Nanobody design against gas vesicle protein GvpL/GvpF from Actinophytocola oryzae

Target sequence: MRPAMLDGLVEVHACLRFDEEEALVAAHDERLSGTRSTYDLVTWRRARSDALLAPVAAAARGQVLLPDRVPTEERRAFLLPHEDVASARAVITALTHLAGVETECTGPLPPVSFVPAPPI

Starting nanobody, numbered sequentially along the chain: QVQLVESGGGLVQAGDSLRLSCAASGRLLKHMVMGWFRQAPGKERERVASISPDGGSTDYADSVKGRFTISRDNAKRTLYLQMNTLKPEDTAVYYCAAQIASEWLYWGQGTQVTVSS

Backbone model:
């Protein structure tokens, strides 16, 4: 079911997985500043994903976090104009060229993450 | 889907001007920082200039300040480098590049600029 406000929009999923060795190096740098905690890795993954996906997010009408399947990943759904899908997928896929970053891209999909639950 | 293609290079005399263009394919490039780099024979590639996605912020290497101007036209998907008062030291292959998360991820093939004295 798609409300009229979703016409011409589709959903694309980006999954970023990070090398834990790179995350541990970042946590070590924070230890030199006197700060460390286990949630720092979750915060680090979130911030890294925000930076890497910024061009996709700028084209999107919205984004939501999706549940992780494994601890070292960050998954998002982007609501995109149909005409931006090919470019968004190309950007997401190219991120695998960065050290310690693996990517997975799924879509176009129906924008199910952006619709409210059906009425009873 | 993202490709960068430079043009406008050539052989010129010292003191001449030259304008480089970079044709960019990819609808999301308008959301990226873009830049020009150059590499002279036997030297490391160096940043020449960079420009923010909206064109409102620019930065230049000290060696080209006042002589070179970077600009972009997002409607035409084109990045430019206006090079005035060219010197033999400006001889290099010039590359167009685009950045994600402070990483220069996309590169063109380069265009040769040769400045004779």
């Amino acid at each position: 079911m798609r409300p009229a406000m979703l016409d011409g929009l589709v959903e694309v999923h980006a999954c970023l997985r990070f090398d834990e060795e790179e995350a541990l190096v970042a946590a070590h740098d924070e230890r030199l500043s006197g700060t460390r905690s286990t949630y720092d890795l979750v915060t680090w993954r979130r911030a890294r994903s925000d930076a890497l996906l910024a061009p996709v997010a700028a084209a999107a009408r919205g984004q939501v976090l999706l549940p992780d399947r494994v601890p070292t990943e960050e998954r998002r759904a982007f609501l995109l104009p149909h005409e931006d899908v090919a470019s968004a997928r190309a950007v997401i896929t190219a991120l695998t060229h960065l050290a310690g970053v693996e990517t997975e891209c799924t879509g176009p999909l129906p924008p199910v993450s952006f619709v409210p639950a059906p009425p009873i | 889907q993202v490709q960068l293609v430079e043009s406008g290079g050539g052989l010129v005399q010292a003191g001449d001007s030259l304008r480089l263009s970079c044709a960019a394919s990819g609808r999301l490039l308008k959301h990226m920082v873009m830049g020009w780099f150059r590499q002279a024979p036997g030297k490391e590639r160096e940043r020449v200039a960079s420009i923010s996605p909206d064109g409102g912020s620019t930065d230049y290497a000290d060696s080209v300040k006042g002589r070179f101007t970077i600009s972009r036209d997002n409607a035409k998907r084109t990045l430019y480098l206006q090079m005035n008062t060219l010197k033999p030291e400006d001889t290099a292959v010039y590359y167009c590049a685009a950045q994600i998360a402070s990483e220069w991820l996309y590169w063109g093939q380069g265009t040769q600029v040769t400045v004779s004295s």

Every structure and binding outcome here comes from prediction, and nothing has been measured.

1. Problem: With the starting nanobody as the template, what does Met32→Leu/Leu105→Pro do? Solution: It ranks far lower and cannot be placed reliably on the target. In the template, Met32 of CDR1 touches target Pro55, and Leu105 of CDR3 rests against target Ala94 and Leu98. Proline may distort CDR3, but either substitution could be responsible.

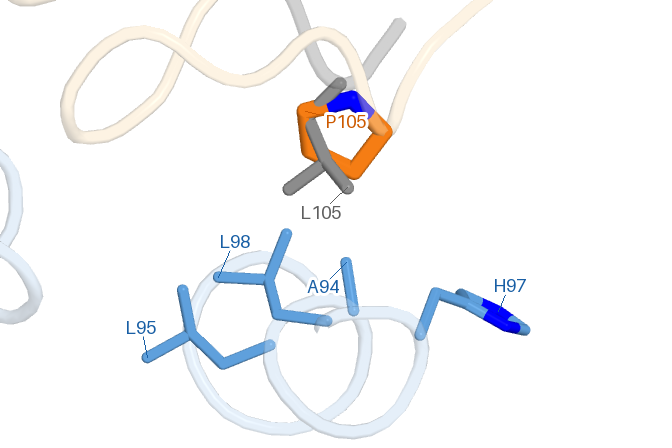
Leu105→Pro near target Ala94, Leu95, His97 and Leu98, with the old side chain gray, the new one orange and target residues blue. Here and below, any dashes link polar atoms that lie close in one sampled model; the discussion ignores those that don't recur across predictions.

2. Problem: How does Leu28→Asn/Glu103→Trp fare? Solution: It is predicted to impair binding severely, leaving no dependable model of the complex. Leu28 of CDR1 normally nestles among Val56, Ala59, Ser87, Ala88 and Val91 on the target's helices, a largely nonpolar site that probably suits asparagine poorly. Tryptophan also adds bulk where Glu103 of CDR3 meets target Leu98.

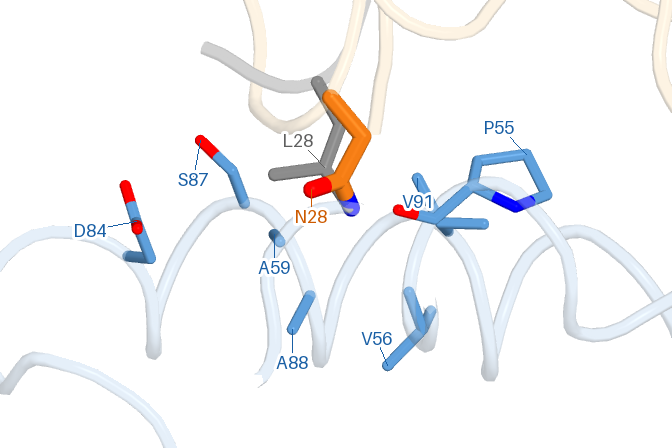
Leu28→Asn, laid onto the template's pose, near target Val56, Ala59, Ser87, Ala88 and Val91.

3. Problem: What follows from Arg27→Tyr/Glu103→Asp? Solution: The variant ranks far lower, with an uncertain position on the target. Arg27 of CDR1 forms a salt bridge with target Asp84 and hydrogen-bonds to the backbone of target Glu83. Tyrosine cannot supply that positive charge, although its effect is not separated from the shortening at 103.

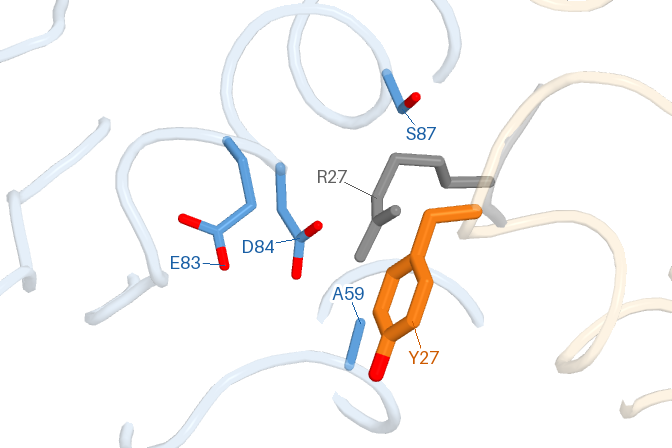
Arg27→Tyr near target Glu83, Asp84 and Ser87.

4. Problem: What is the effect of Gln99→Arg/Ala101→Gly in CDR3? Solution: The pair is predicted to be tolerated, and the template stays. Neither side chain at 99 makes a lasting target contact. Ala101 touches target Ala51 and Leu52, whereas glycine only grazes Ala51, suggesting that this methyl group contributes little.

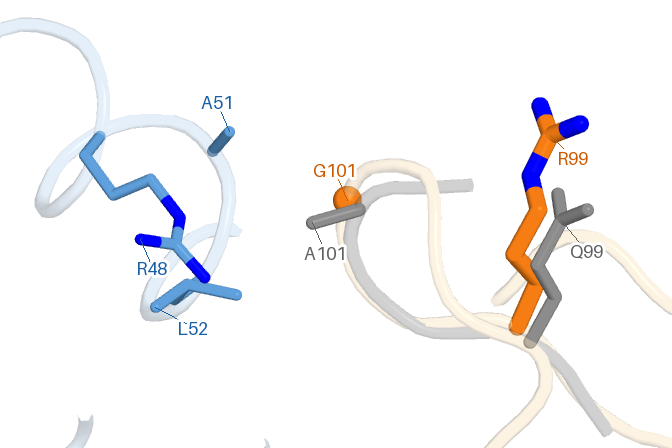
Ala101→Gly/Gln99→Arg near target Arg48, Ala51 and Leu52.

5. Problem: How does Val33→Pro/Glu103→Asp compare? Solution: It is predicted to improve binding and becomes the template. Position 33 in CDR1 has no steady target contact before or after, and Asp103 keeps the contact with target Leu98. Binder Ile100 loses target Pro55, and binder Ala101 loses target Leu52, so the contacts do not explain the gain. Asp103's presence here does cast suspicion on Tyr27 in variant 3.

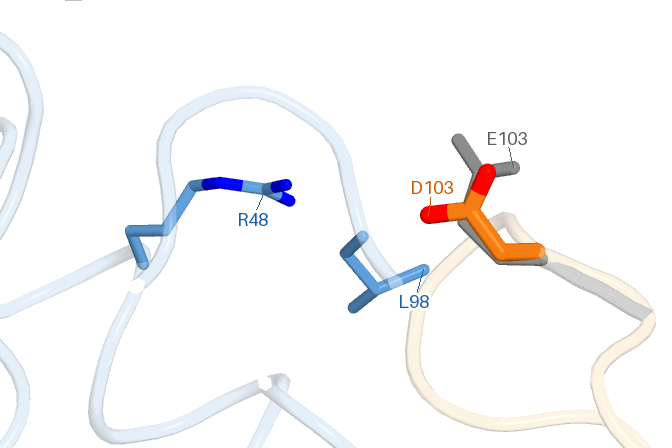
Glu103→Asp near target Arg48 and Leu98.

6. Problem: What does Arg27→Tyr/Asp103→Glu do to this template? Solution: It ranks far lower, and no reliable binding arrangement emerges. Position 103 merely returns to the glutamate that touched target Leu98 at the start. Tyr27 has now fared badly with either acid, which points to a poor substitute for arginine beside target Glu83 and Asp84.

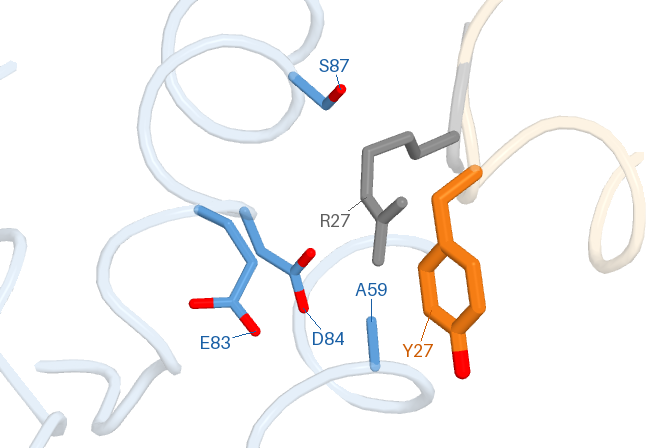
Arg27→Tyr beside target Ala59, Glu83, Asp84 and Ser87.

7. Problem: What happens with Leu105→Gln/Tyr106→Gly in CDR3? Solution: The change is predicted to be highly damaging, and the complex cannot be modelled with confidence. Both original side chains lie against target Ala94, and Leu105 also reaches target Leu98. Making one polar and removing the other probably strips nonpolar cover from this patch.

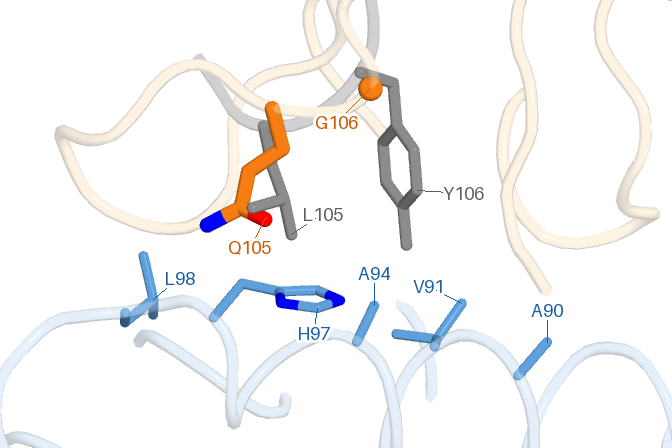
Leu105→Gln/Tyr106→Gly near target Val91, Ala94 and Leu98.

8. Problem: Where does Arg27→Phe/Leu105→Tyr rank? Solution: It ranks far lower, without a trustworthy placement. Phenylalanine cannot reproduce the salt bridge to target Asp84, and tyrosine puts a rigid ring where leucine meets target Ala94 and Leu98. The result echoes those with Tyr27, but either ring may contribute.

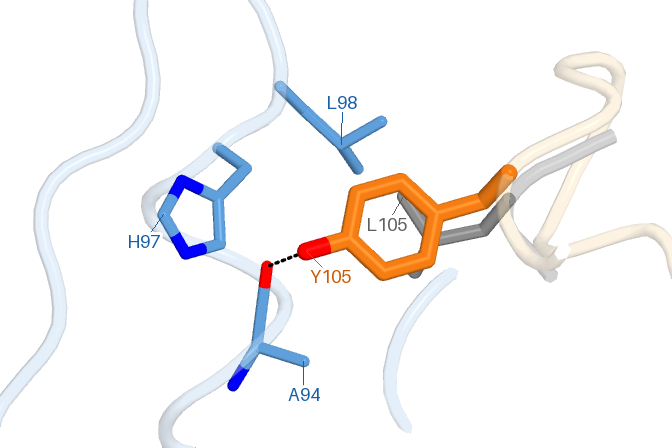
Leu105→Tyr near target Ala94, His97 and Leu98.

9. Problem: What does Tyr106→Phe do alone? Solution: It is predicted to be advantageous and is carried forward. Without its hydroxyl, the ring contacts target Val91 as well as Ala94, plausibly a better match for this nonpolar helix face. Elsewhere, binder Gln1 gains a backbone hydrogen bond with target Ala86. Binder Leu28 gains one with target Ser87 and also touches target Asp84.

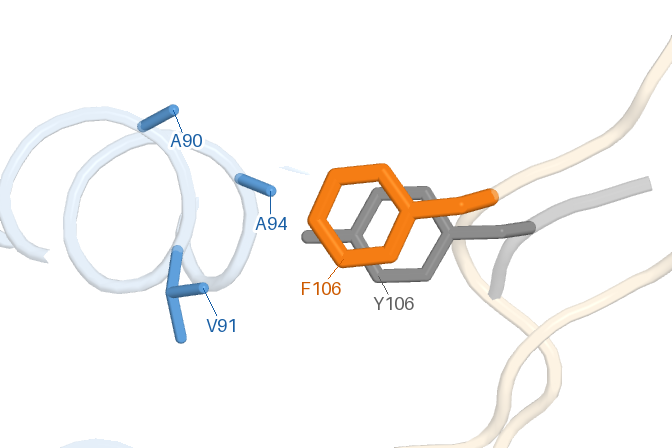
Tyr106→Phe near target Ala90, Val91 and Ala94.

10. Problem: How does Arg27→Ser/Lys30→Arg in CDR1 fare? Solution: This variant ranks higher and becomes the template. Ser27 gives up the contact with target Glu83, hydrogen-bonds to target Asp84 and keeps the backbone bond to target Ser87. Arg30 takes over the salt bridge to Asp84, whereas Lys30 had no steady contact. The positive charge apparently need not come from position 27, although neither substitution can be credited alone.

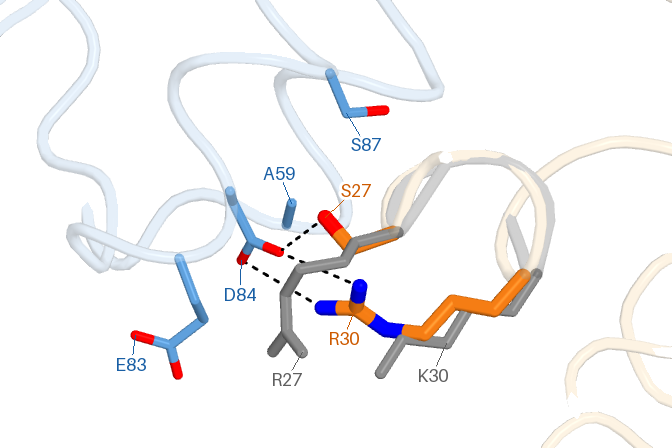
Arg27→Ser/Lys30→Arg near target Glu83, Asp84 and Ser87.

11. Problem: What is the effect of Ser27→Gly? Solution: The ranking is essentially unchanged, so the template keeps serine. Glycine loses the hydrogen bond to target Asp84 but retains the backbone bond to target Ser87, which binder Val2 now also touches. With Arg30 present, the serine hydroxyl seems dispensable.

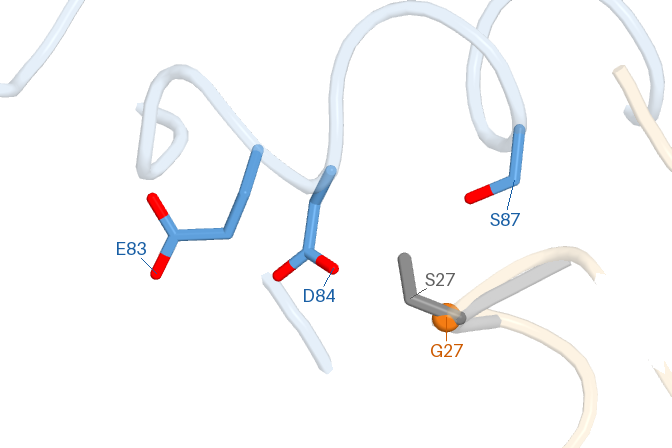
Ser27→Gly near target Glu83, Asp84 and Ser87.

12. Problem: What comes of Leu28→Tyr/Asp103→Tyr? Solution: It is predicted to impair binding greatly. Tyr28 keeps most of leucine's neighbours but loses target Asp84 and the backbone bond to target Ser87. Tyr103 adds a hydrogen bond to target Arg48 and a contact with target Leu52. However, the Arg30 salt bridge disappears, binder Val2 leaves target Ala90, and binder His31 leaves target Ala59. The larger rings may shift CDR1 out of place.

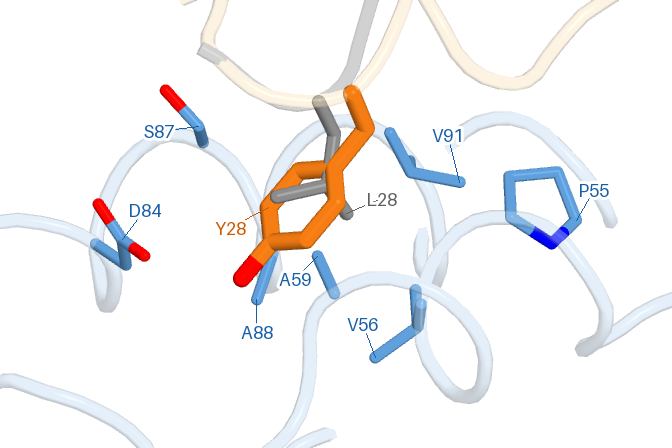
Leu28→Tyr among target Pro55, Val56, Ala59, Ser87, Ala88 and Val91.

13. Problem: How does Leu105→His compare? Solution: It ranks lower. In this template Leu105 touches only target Leu98, while histidine reaches target Leu95 too. The added contact brings no benefit, perhaps because a polar ring is a poor partner for two leucines.

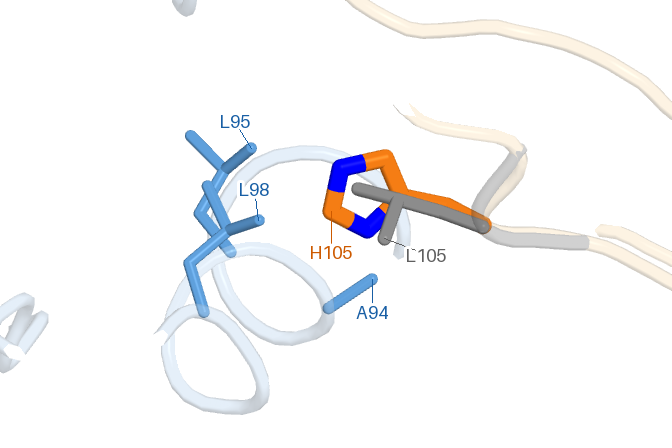
Leu105→His near target Ala94, Leu95 and Leu98.

14. Problem: What about Leu105→Met? Solution: It is predicted to be tolerated, with no clear gain, and leucine stays. Methionine extends the contact from target Leu98 to Ala94 and Leu95. Set beside histidine, this suggests that a flexible, nonpolar side chain matters more here than a wider reach.

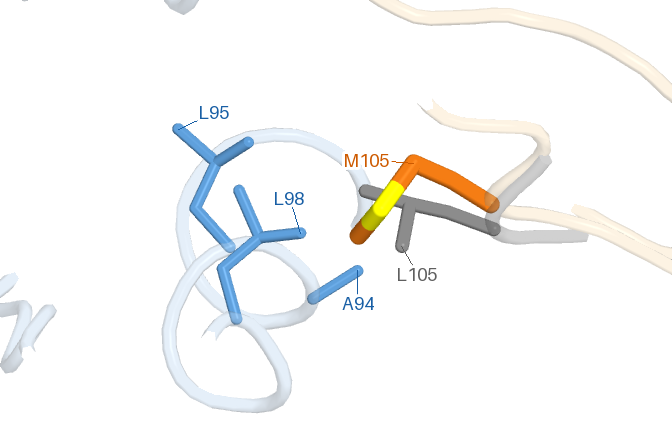
Leu105→Met near target Ala94, Leu95 and Leu98.

15. Problem: What does Ser27→Asp/Asp103→Gln do? Solution: It is predicted to be very damaging. Asp27 replaces a hydrogen-bonding partner of target Asp84 with a like charge. The Arg30 salt bridge is lost, as are the backbone bonds from binder positions 27 and 28 to target Ser87. Gln103 still touches target Leu98, and binder Ala101 regains target Leu52. Repulsion at 27 is the likelier cause, though it is not tested alone.

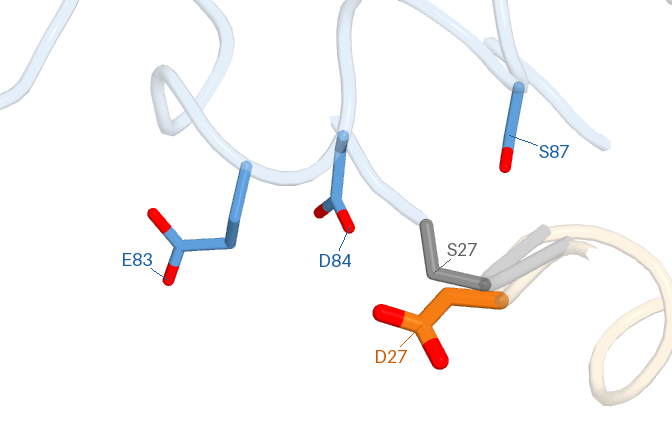
Ser27→Asp near target Glu83, Asp84 and Ser87.

16. Problem: How does Leu105→Tyr/Phe106→Pro fare? Solution: The variant ranks far lower. Tyr105 trades target Leu98 for Ala94 and a hydrogen bond to target His97, while Pro106 loses the ring's contacts with target Val91 and Ala94. Binder Val2 picks up Val91, but binder Ile100 loses target Pro55, a contact the template had recovered. The new contacts probably cannot make up for the lost nonpolar packing.

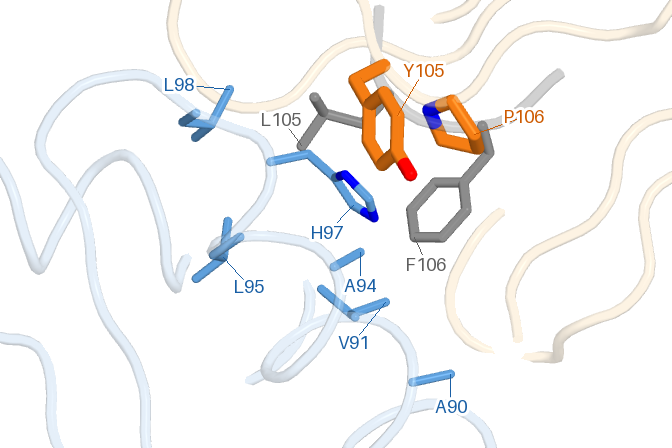
Leu105→Tyr/Phe106→Pro near target Val91, Ala94, His97 and Leu98.

17. Problem: What is the effect of Ala101→Tyr/Leu105→Asn? Solution: It is predicted to impair binding. Despite its size, Tyr101 touches only target Ala51, as alanine does, and Asn105 merely brushes target Ala94 and Leu98. Binder Val2 and Ser27 gain interactions with target Ser87, but these do not rescue the variant. A polar residue at 105 is a plausible cause, although Tyr101 may share the responsibility.

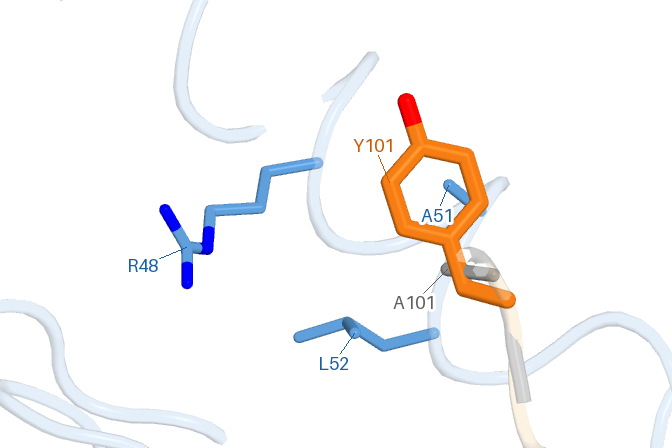
Ala101→Tyr near target Arg48, Ala51 and Leu52.

The best design is variant 10, which carries Arg27→Ser/Lys30→Arg/Val33→Pro/Glu103→Asp/Tyr106→Phe. It ranks far higher than the starting nanobody, and its interface is predicted with confidence.

Final sequence: QVQLVESGGGLVQAGDSLRLSCAASGSLLRHMPMGWFRQAPGKERERVASISPDGGSTDYADSVKGRFTISRDNAKRTLYLQMNTLKPEDTAVYYCAAQIASDWLFWGQGTQVTVSS

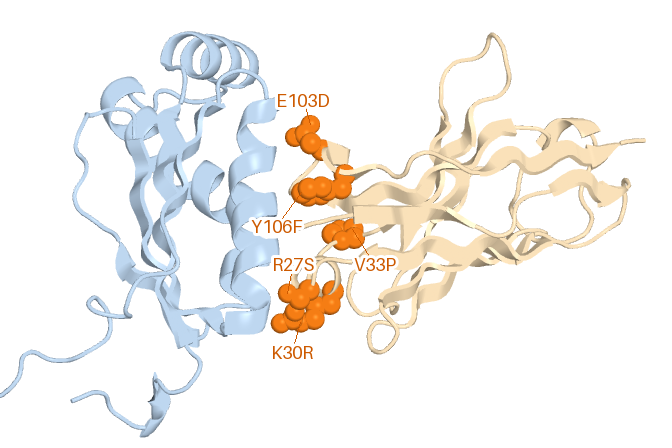
The whole final complex, with the target pale blue, the binder pale orange and the side chains that differ from the start as orange spheres.

Against this target, the predictions favor nonpolar cover over the helices, with a salt bridge at one edge. In CDR1, they favor leucine at 28, set among target Val56, Ala59, Ala88 and Val91. They also favor a small, uncharged residue at 27 together with arginine at 30 facing target Asp84, while the backbone at 27 and 28 bonds to target Ser87. Binder His31, Met32 and Ile100 cover the area around target Pro55, though their individual importance is untested.

In CDR3, the predictions favor phenylalanine at 106 against target Val91 and Ala94, and leucine or methionine at 105 against target Leu98. Alanine suffices at 101, and Asp103 is favored in combination with Pro33, for reasons the contacts leave open.

The choices to avoid are aromatic or acidic residues at 27, asparagine or tyrosine at 28, polar residues, aromatic rings or proline at 105, and loss of the ring at 106. Of these, only histidine at 105 is tested alone, so the other warnings are inferences from paired substitutions.